Scientist: Which surface of the target does the binder cover?

Colleague: A largely helical face of an HTH iclR-type domain-containing protein from a Candidatus Bathyarchaeota archaeon, with hydrophobic side chains bordered by charged ones. Every complex here is modelled, so the binding outcomes are predictions rather than measurements.

Scientist: The target sequence is: MERSEELERVDRFLEYLAVDRGWHTLEECAGVLGVGLDTAREVVRLLASVGFVDYDEGRGVVRISPDLAGFIVESP

The starting nanobody is: QVQLVESGGGPVEAGGSLRLSCAASGRTDDIFMLAWFRQAPGKEREFLSVLIWSSGLTSIADSVKGRFTMSRDPAKITVYLQMNGLKPEDTAVYYCAATNDPGKDADRVEDYFDDWGQGTQVTVSS

Predicted starting complex, target first:
Amino acid sequence: MERSEELERVDRFLEYLAVDRGWHTLEECAGVLGVGLDTAREVVRLLASVGFVDYDEGRGVVRISPDLAGFIVESP
Amino acid sequence: QVQLVESGGGPVEAGGSLRLSCAASGRTDDIFMLAWFRQAPGKEREFLSVLIWSSGLTSIADSVKGRFTMSRDPAKITVYLQMNGLKPEDTAVYYCAATNDPGKDADRVEDYFDDWGQGTQVTVSS
């Protein structure tokens, strides 16, 4: 997979979470990212570490950070 | 590899402002995130802010939220850290860092970042 395609998937994933701000399962996140579950976990861990998402590892669910929801500009 | 060069540091009086710049060169097509960290003498490196290059979205650490903001100039492959209301405790070497791997496995936030600048010194006097 080309690097630019990976980067576009992360942007699309964050937009997806911003449209529906509730909790999403990691399996759903993997589907949206187009990657395996282990890769999705690592992407989500990075995004959580830098403050873009909340990740509840015990429940296996992810949501957009409340601080970011107002800054994600437009959905297609 | 991405090469990163910070600038804009220096002495400043408490309450003052500085804008740091970080210019990226080399293999910049692969940049996923650019971030600012700082390290004061005798302390661990502290995460301050991150920007996703493709969208310009930013996240700011709670410790500096309201005083520091991060932005970019896409024409120059450059990011900025605007620092307002500076305090003596902001005295540190400020680092720019980049990662090109959204799926990287790491434990500490700083370990997600592969490329680092040499740093620029900010010294805040009373």

Numbering runs sequentially along each chain, without an antibody scheme, and mutations always refer to the binder. How do the two meet?

Colleague: In CDR1, Phe32 lies against target Leu7, Val10 and Leu46. CDR2 covers target Val50 and Phe52 and hydrogen-bonds to target Asp11. CDR3 reaches target Arg3 and the helix bearing Glu42, Arg45 and Ser49.

Scientist: What does Asp30Ser + Ser59Gly + Asp105Phe + Tyr112Arg do?

Colleague: It is expected to be a much weaker binder. Ser30 hardly reaches target Arg3, Gly59 loses the hydrogen bond to target Val50's backbone, and Phe105 gives up the salt bridge to target Arg45. Arg112 pairs with target Glu42, but the individual effects can't be separated.

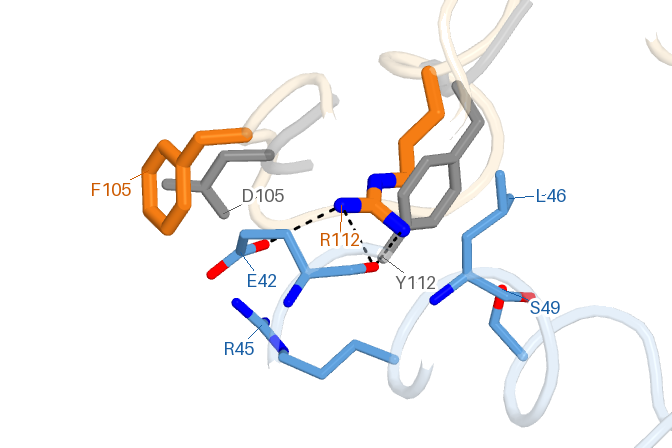
Tyr112Arg and Asp105Phe near target Glu42, Arg45, Leu46 and Ser49, with old side chains gray, new ones orange and target residues blue. Here and below, any dashes link polar atoms that lie close in one sampled model; the text follows the consensus of the predictions, so the two can differ.

Scientist: And Asp105Ser alone?

Colleague: By the model, it is more likely to bind. In CDR3, Asp105 bridges to target Arg45 but sits beside the equally negative Glu42. Serine hydrogen-bonds to that glutamate instead, and removing the repulsion probably outweighs losing the bridge. This becomes the parent sequence, the design that further mutations build on.

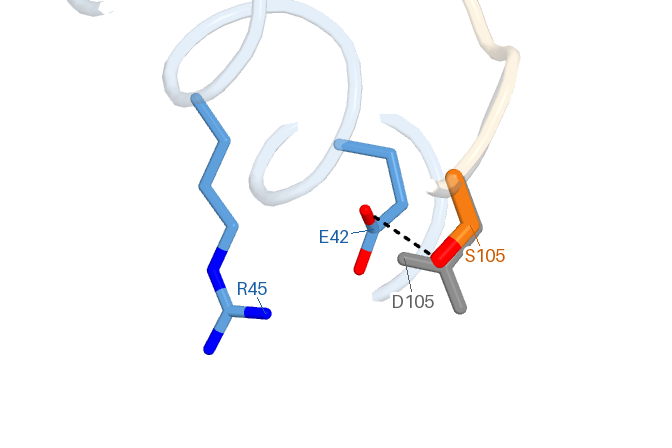
Asp105Ser beside target Glu42 and Arg45.

Scientist: What about Met33Thr + Thr58Glu + Ser105Lys + Tyr112Val?

Colleague: That is far less likely to bind, by the model, and no reliable binding arrangement emerges. In the parent, Met33 rests on target Val50 and Phe52, and Tyr112 on target Leu46 and Ser49. Shortening both might strip away hydrophobic cover, though that is conjecture.

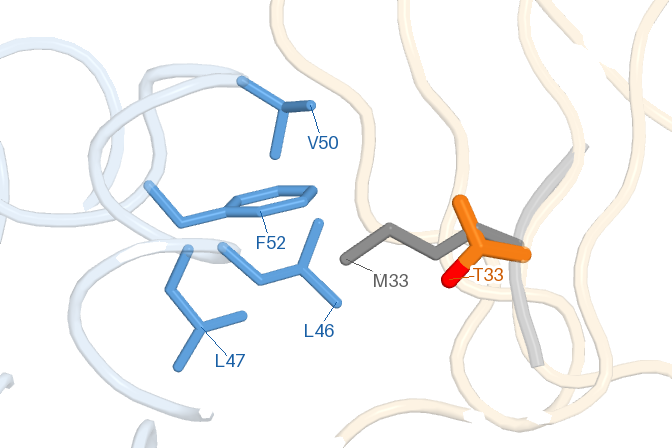
Met33Thr, with the variant laid onto the earlier design's pose, near target Leu46, Leu47, Val50 and Phe52.

Scientist: How does Tyr112Arg fare by itself?

Colleague: It is expected to bind about as well as the parent, which stays. Arginine keeps tyrosine's contact with target Leu46 and adds a salt bridge to Glu42. But it leaves target Ser49 and approaches the positive Arg45, while binder Ser105 loses its hydrogen bond. These changes may cancel.

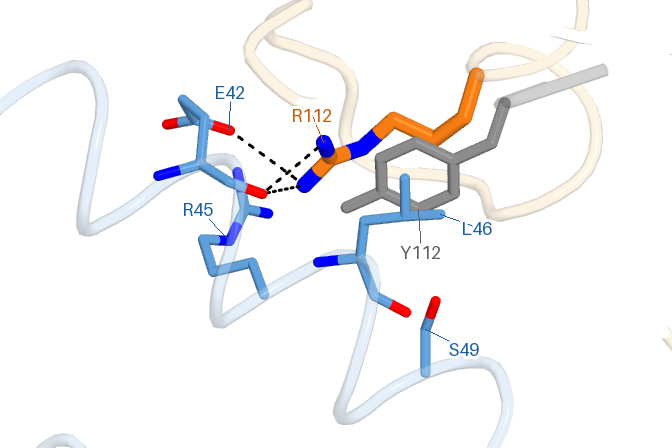
Tyr112Arg among target Glu42, Arg45, Leu46 and Ser49.

Scientist: Suppose the step is Ser105Tyr.

Colleague: A weaker binder is expected. The ring leans on target Glu42 without making serine's hydrogen bond, and binder Pro102 comes away from target Leu7. The bulk may shift the loop.

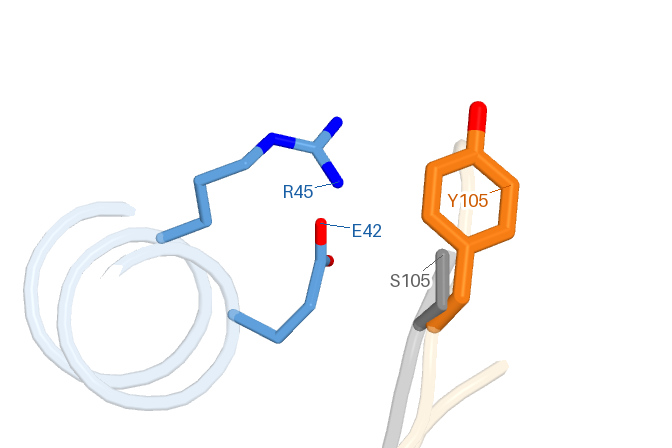
Ser105Tyr beside target Glu42 and Arg45.

Scientist: What happens with Asn100Arg?

Colleague: The likelihood of binding is essentially unchanged, by the model. This CDR3 position hydrogen-bonds to target Arg3 through the backbone, which works with either side chain. The parent keeps Asn100.

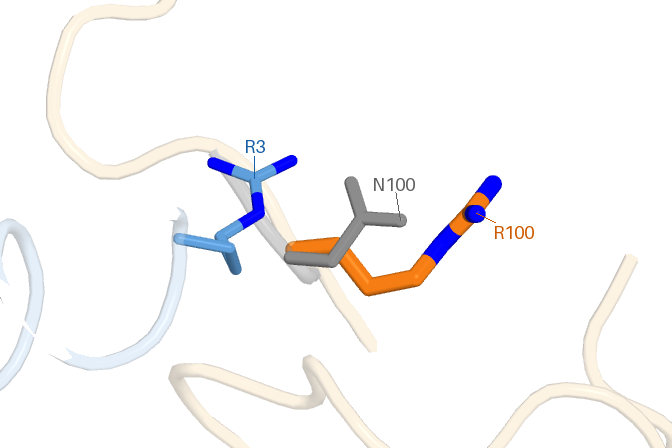
Asn100Arg near target Arg3.

Scientist: And Asp30Trp + Ile52Gln + Ser105Arg + Phe113Val?

Colleague: The expectation is a far weaker binder. Trp30 gains a backbone hydrogen bond to target Arg3, Gln52 bonds to target Asp11, and Arg105 bridges to target Glu42. However, Val113 loses phenylalanine's contact with target Val50, and binder Pro102 leaves target Leu7. The new polar links apparently don't compensate, though no single mutation can be blamed.

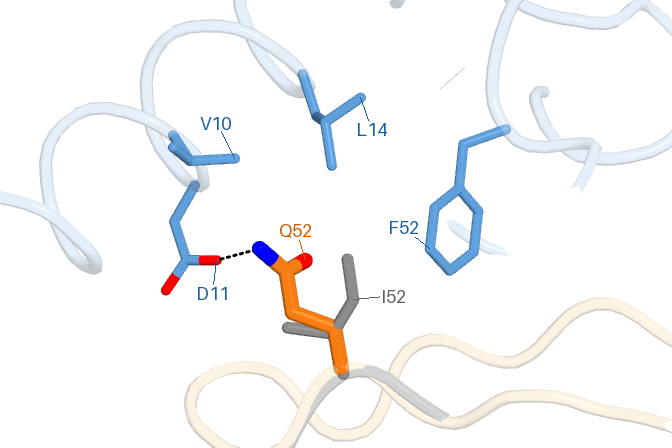
Ile52Gln near target Val10, Asp11, Leu14 and Phe52.

Scientist: What comes of Thr58Val + Gly103Ala?

Colleague: This is expected to be a stronger binder, and it becomes the parent sequence. The contacts explain little. Position 58 only grazes target Phe52 and Leu68 either way, while Ala103 adds a faint touch on target Thr39 to those on Glu42 and Val43. Alanine might steady CDR3, but neither mutation is tested alone.

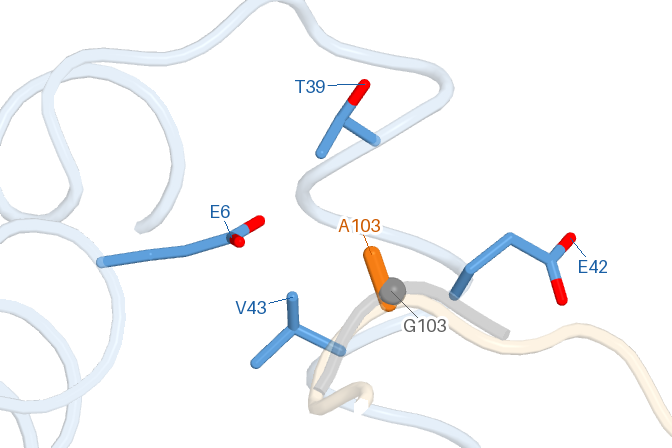
Gly103Ala near target Glu6, Thr39, Glu42 and Val43.

Scientist: From there, Ser59Gly + Asn100Tyr?

Colleague: By the model, binding is about equally likely, so the parent stands. Gly59 loses the hydrogen bond to target Val50 and most contact with target Gly51 and Phe52. Tyr100 keeps the backbone bond to target Arg3. Binder Ala106 and Asp107 engage target Arg45, perhaps offsetting the loss.

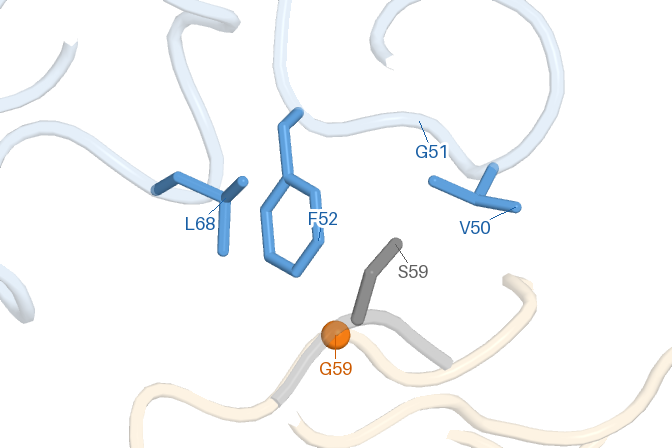
Ser59Gly near target Val50, Gly51, Phe52 and Leu68.

Scientist: Does Leu57Tyr + Pro102Leu change anything?

Colleague: Expected binding strength stays about level, and neither is kept. Tyr57 still covers target Phe52 and Ile72 and adds a hydrogen bond to Glu15. Leu102 retains proline's contacts with target Leu7 and Val10 and reaches Glu6. Binder Ser105 loses its hydrogen bond, but overall the larger residues seem tolerated.

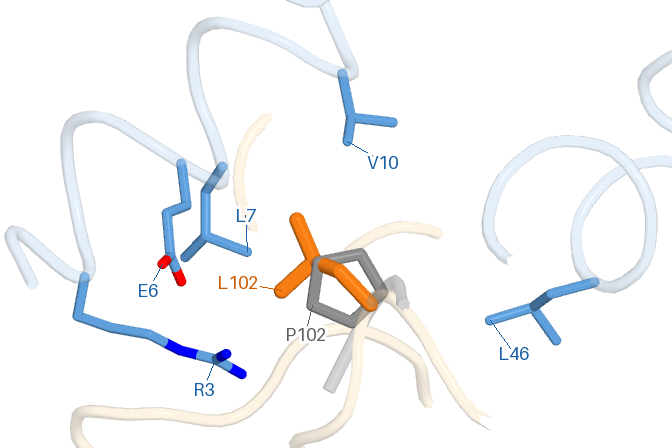
Pro102Leu near target Arg3, Glu6, Leu7, Val10 and Leu46.

Scientist: What about Asp101Trp + Ala103Leu?

Colleague: The pair is less likely to bind, by the model. Trp101 replaces a repulsion from target Glu6 with a hydrogen bond and spreads over Leu7, Val10 and Val43. Leu103 presses against target Glu42, Val43 and Leu46. Yet binder Asn100 loses its bond to target Arg3, and Pro102 its contact with target Leu7, suggesting that the added bulk displaces the loop.

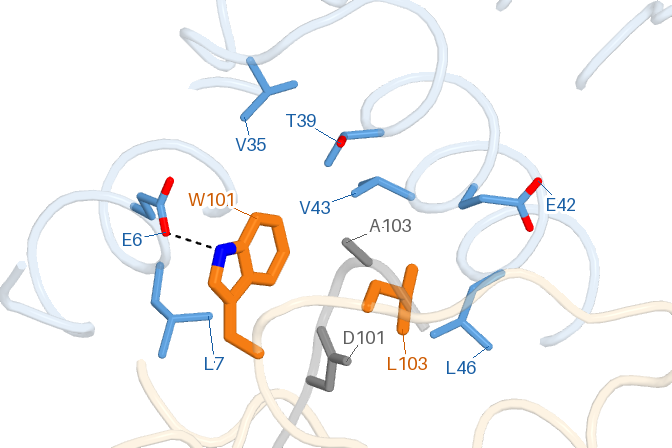
Asp101Trp and Ala103Leu near target Glu6, Leu7, Glu42, Val43 and Leu46.

Scientist: And Ser59Leu + Ser105Lys?

Colleague: A much weaker binder is expected. Leu59 reaches target Leu68 but cannot hydrogen-bond to Val50 as serine does. Lys105 lies against target Glu42 with neither a hydrogen bond nor a salt bridge. Opposite charges placed close together don't necessarily pair.

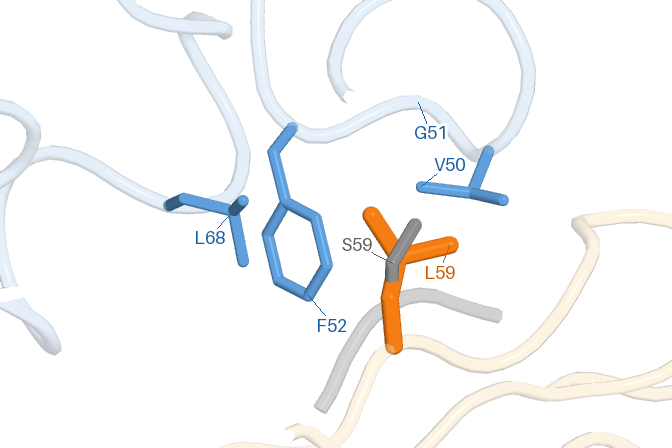
Ser59Leu near target Val50, Gly51, Phe52 and Leu68.

Scientist: What does Ile31Leu do?

Colleague: It is no more or less likely to bind, by the model. Either side chain at this CDR1 position just brushes target Leu7. The parent stays.

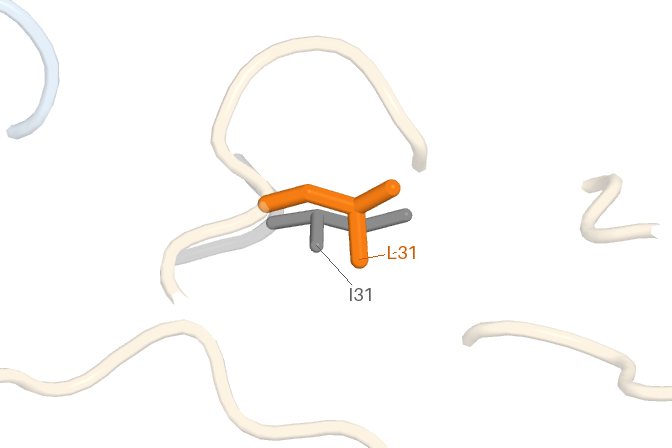
Ile31Leu, with no target residue close enough to be drawn.

Scientist: How about Asp29Ser + Val58Thr + Ala103Gly + Ser105Asp?

Colleague: By the model, it is much less likely to bind. Position 29 has no stable target contact either way, and the other mutations undo the earlier gains. Gly103 loses its touch on target Thr39, and Asp105 regains the bridge to target Arg45 along with the repulsion from Glu42.

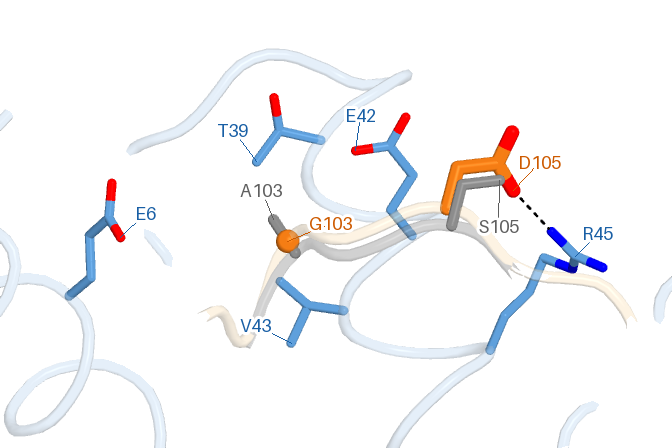
Ser105Asp and Ala103Gly near target Glu6, Thr39, Glu42, Val43 and Arg45.

Scientist: And Ser105Gly?

Colleague: It is expected to be a weaker binder. Glycine loses the hydrogen bond and most contact with target Glu42, and may loosen the loop. Serine therefore seems to offer more than smallness and a lack of charge.

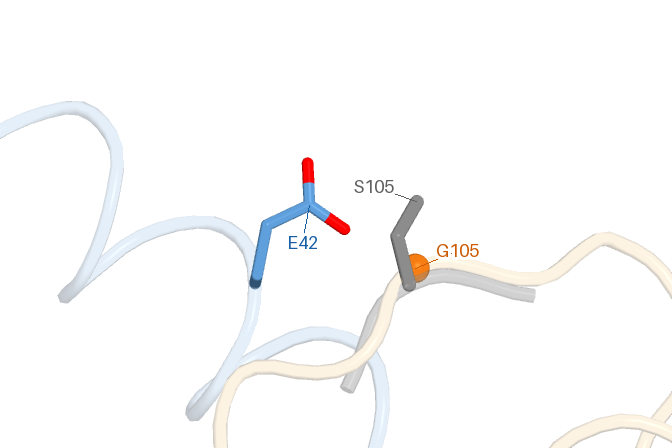
Ser105Gly beside target Glu42.

Scientist: What follows from Phe32Val + Pro102Lys?

Colleague: Binding becomes far less likely, by the model. Val32 keeps target Leu7 but loses Val10 and Leu46. Lys102 makes no lasting contact where proline covers target Leu7 and Val10. Together they probably leave this hydrophobic patch poorly covered, and the hydrogen bonds from binder Asn100 and Ser105 also disappear.

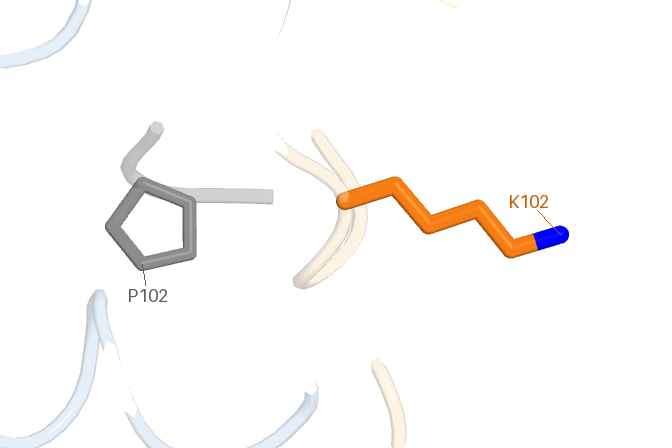
Pro102Lys, with the old binder laid onto the new pose and no target residue close enough to be drawn.

Scientist: What about Val50Leu + Ser55Val?

Colleague: This is expected to be a far weaker binder, with no dependable placement on the target. In the parent, binder Val50 sits against target Val50 and Phe52, while Ser55 skims target Asp11. Leucine may crowd the former site, or valine may suit the acidic neighbour poorly, but both are guesses.

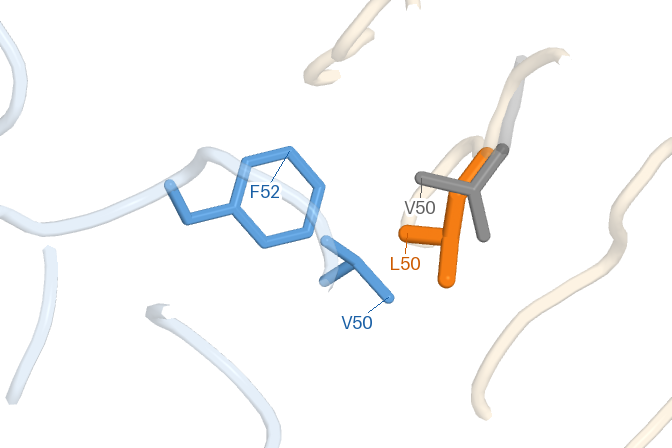
Val50Leu near target Val50 and Phe52.

Scientist: And Asn100Ser + Ala106Gly?

Colleague: Expected strength is much the same, so the parent remains. Ser100 preserves the backbone bond to target Arg3. Gly106 gains a backbone bond to target Arg45, which alanine also makes in some other variants.

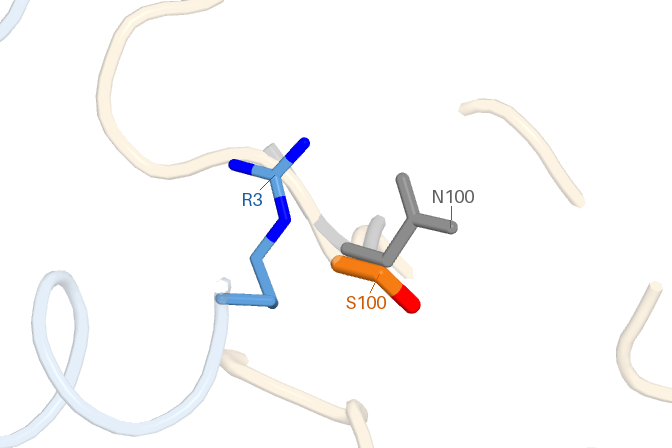
Asn100Ser near target Arg3.

Scientist: How does Ile31Leu + Met33Leu + Val58Thr + Thr99Asn fare?

Colleague: It is expected to be a stronger binder, and all four are kept. The direct contacts hardly show why. Leu33 only brushes target Leu46 and Phe52, whereas methionine rests on Leu46 and Val50. Asn99 newly grazes target Leu46, and positions 31 and 58 stay peripheral. Binder Ala106 and Asp107 engage target Arg45, so CDR3 may sit better, though those links also appear in a step with no gain.

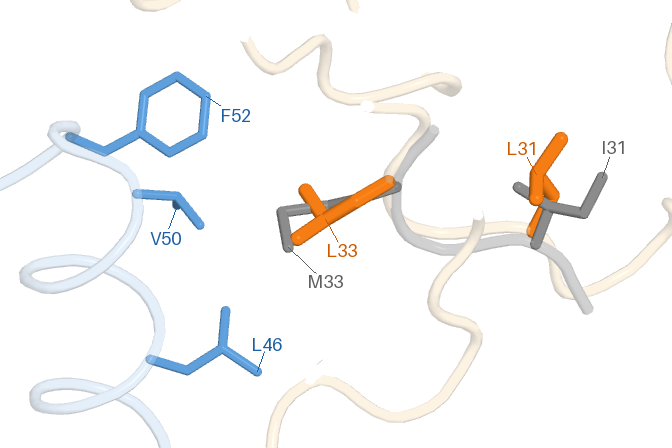
Met33Leu and Ile31Leu, with target Leu46, Val50 and Phe52.

Scientist: Which design is best overall?

Colleague: That one, which is expected to be a much stronger binder than the start and has a confidently predicted interface. It carries Ile31Leu + Met33Leu + Thr99Asn + Gly103Ala + Asp105Ser.

Its sequence is: QVQLVESGGGPVEAGGSLRLSCAASGRTDDLFLLAWFRQAPGKEREFLSVLIWSSGLTSIADSVKGRFTMSRDPAKITVYLQMNGLKPEDTAVYYCAANNDPAKSADRVEDYFDDWGQGTQVTVSS

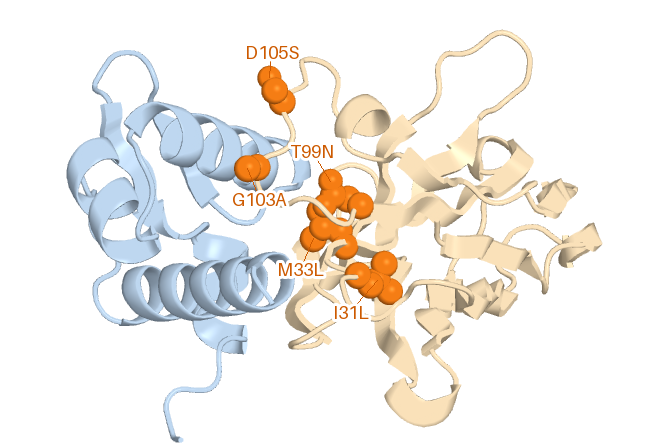
The whole final complex, with the target pale blue, the binder pale orange and side chains that differ from the start as orange spheres.

Scientist: So what does this target want from a binder?

Colleague: The predictions favor keeping its hydrophobic patches covered. Binder Phe32 and Pro102 cover target Leu7 and Val10. Binder Phe47, Val50, Ile52, Leu57 and Phe113 cover the area around target Val50 and Phe52, and Tyr112 lies on target Leu46. Around these, binder Ser54 bonds to target Asp11, Ser59 to the target backbone, and Lys65, Asp101 and Asp107 pair with target Asp67, Arg3 and Arg45, respectively.

The clearest preference is at binder position 105, for a small, neutral hydrogen-bond donor facing target Glu42. Aspartate, glycine and tyrosine all fare worse than serine there. Position 100 bonds through its backbone and accepts varied side chains. On evidence from combined mutations, the predictions also disfavor adding bulk at both 101 and 103, or giving up hydrophobic cover at 32 and 102. Extra contacts alone are a poor guide to predicted binding.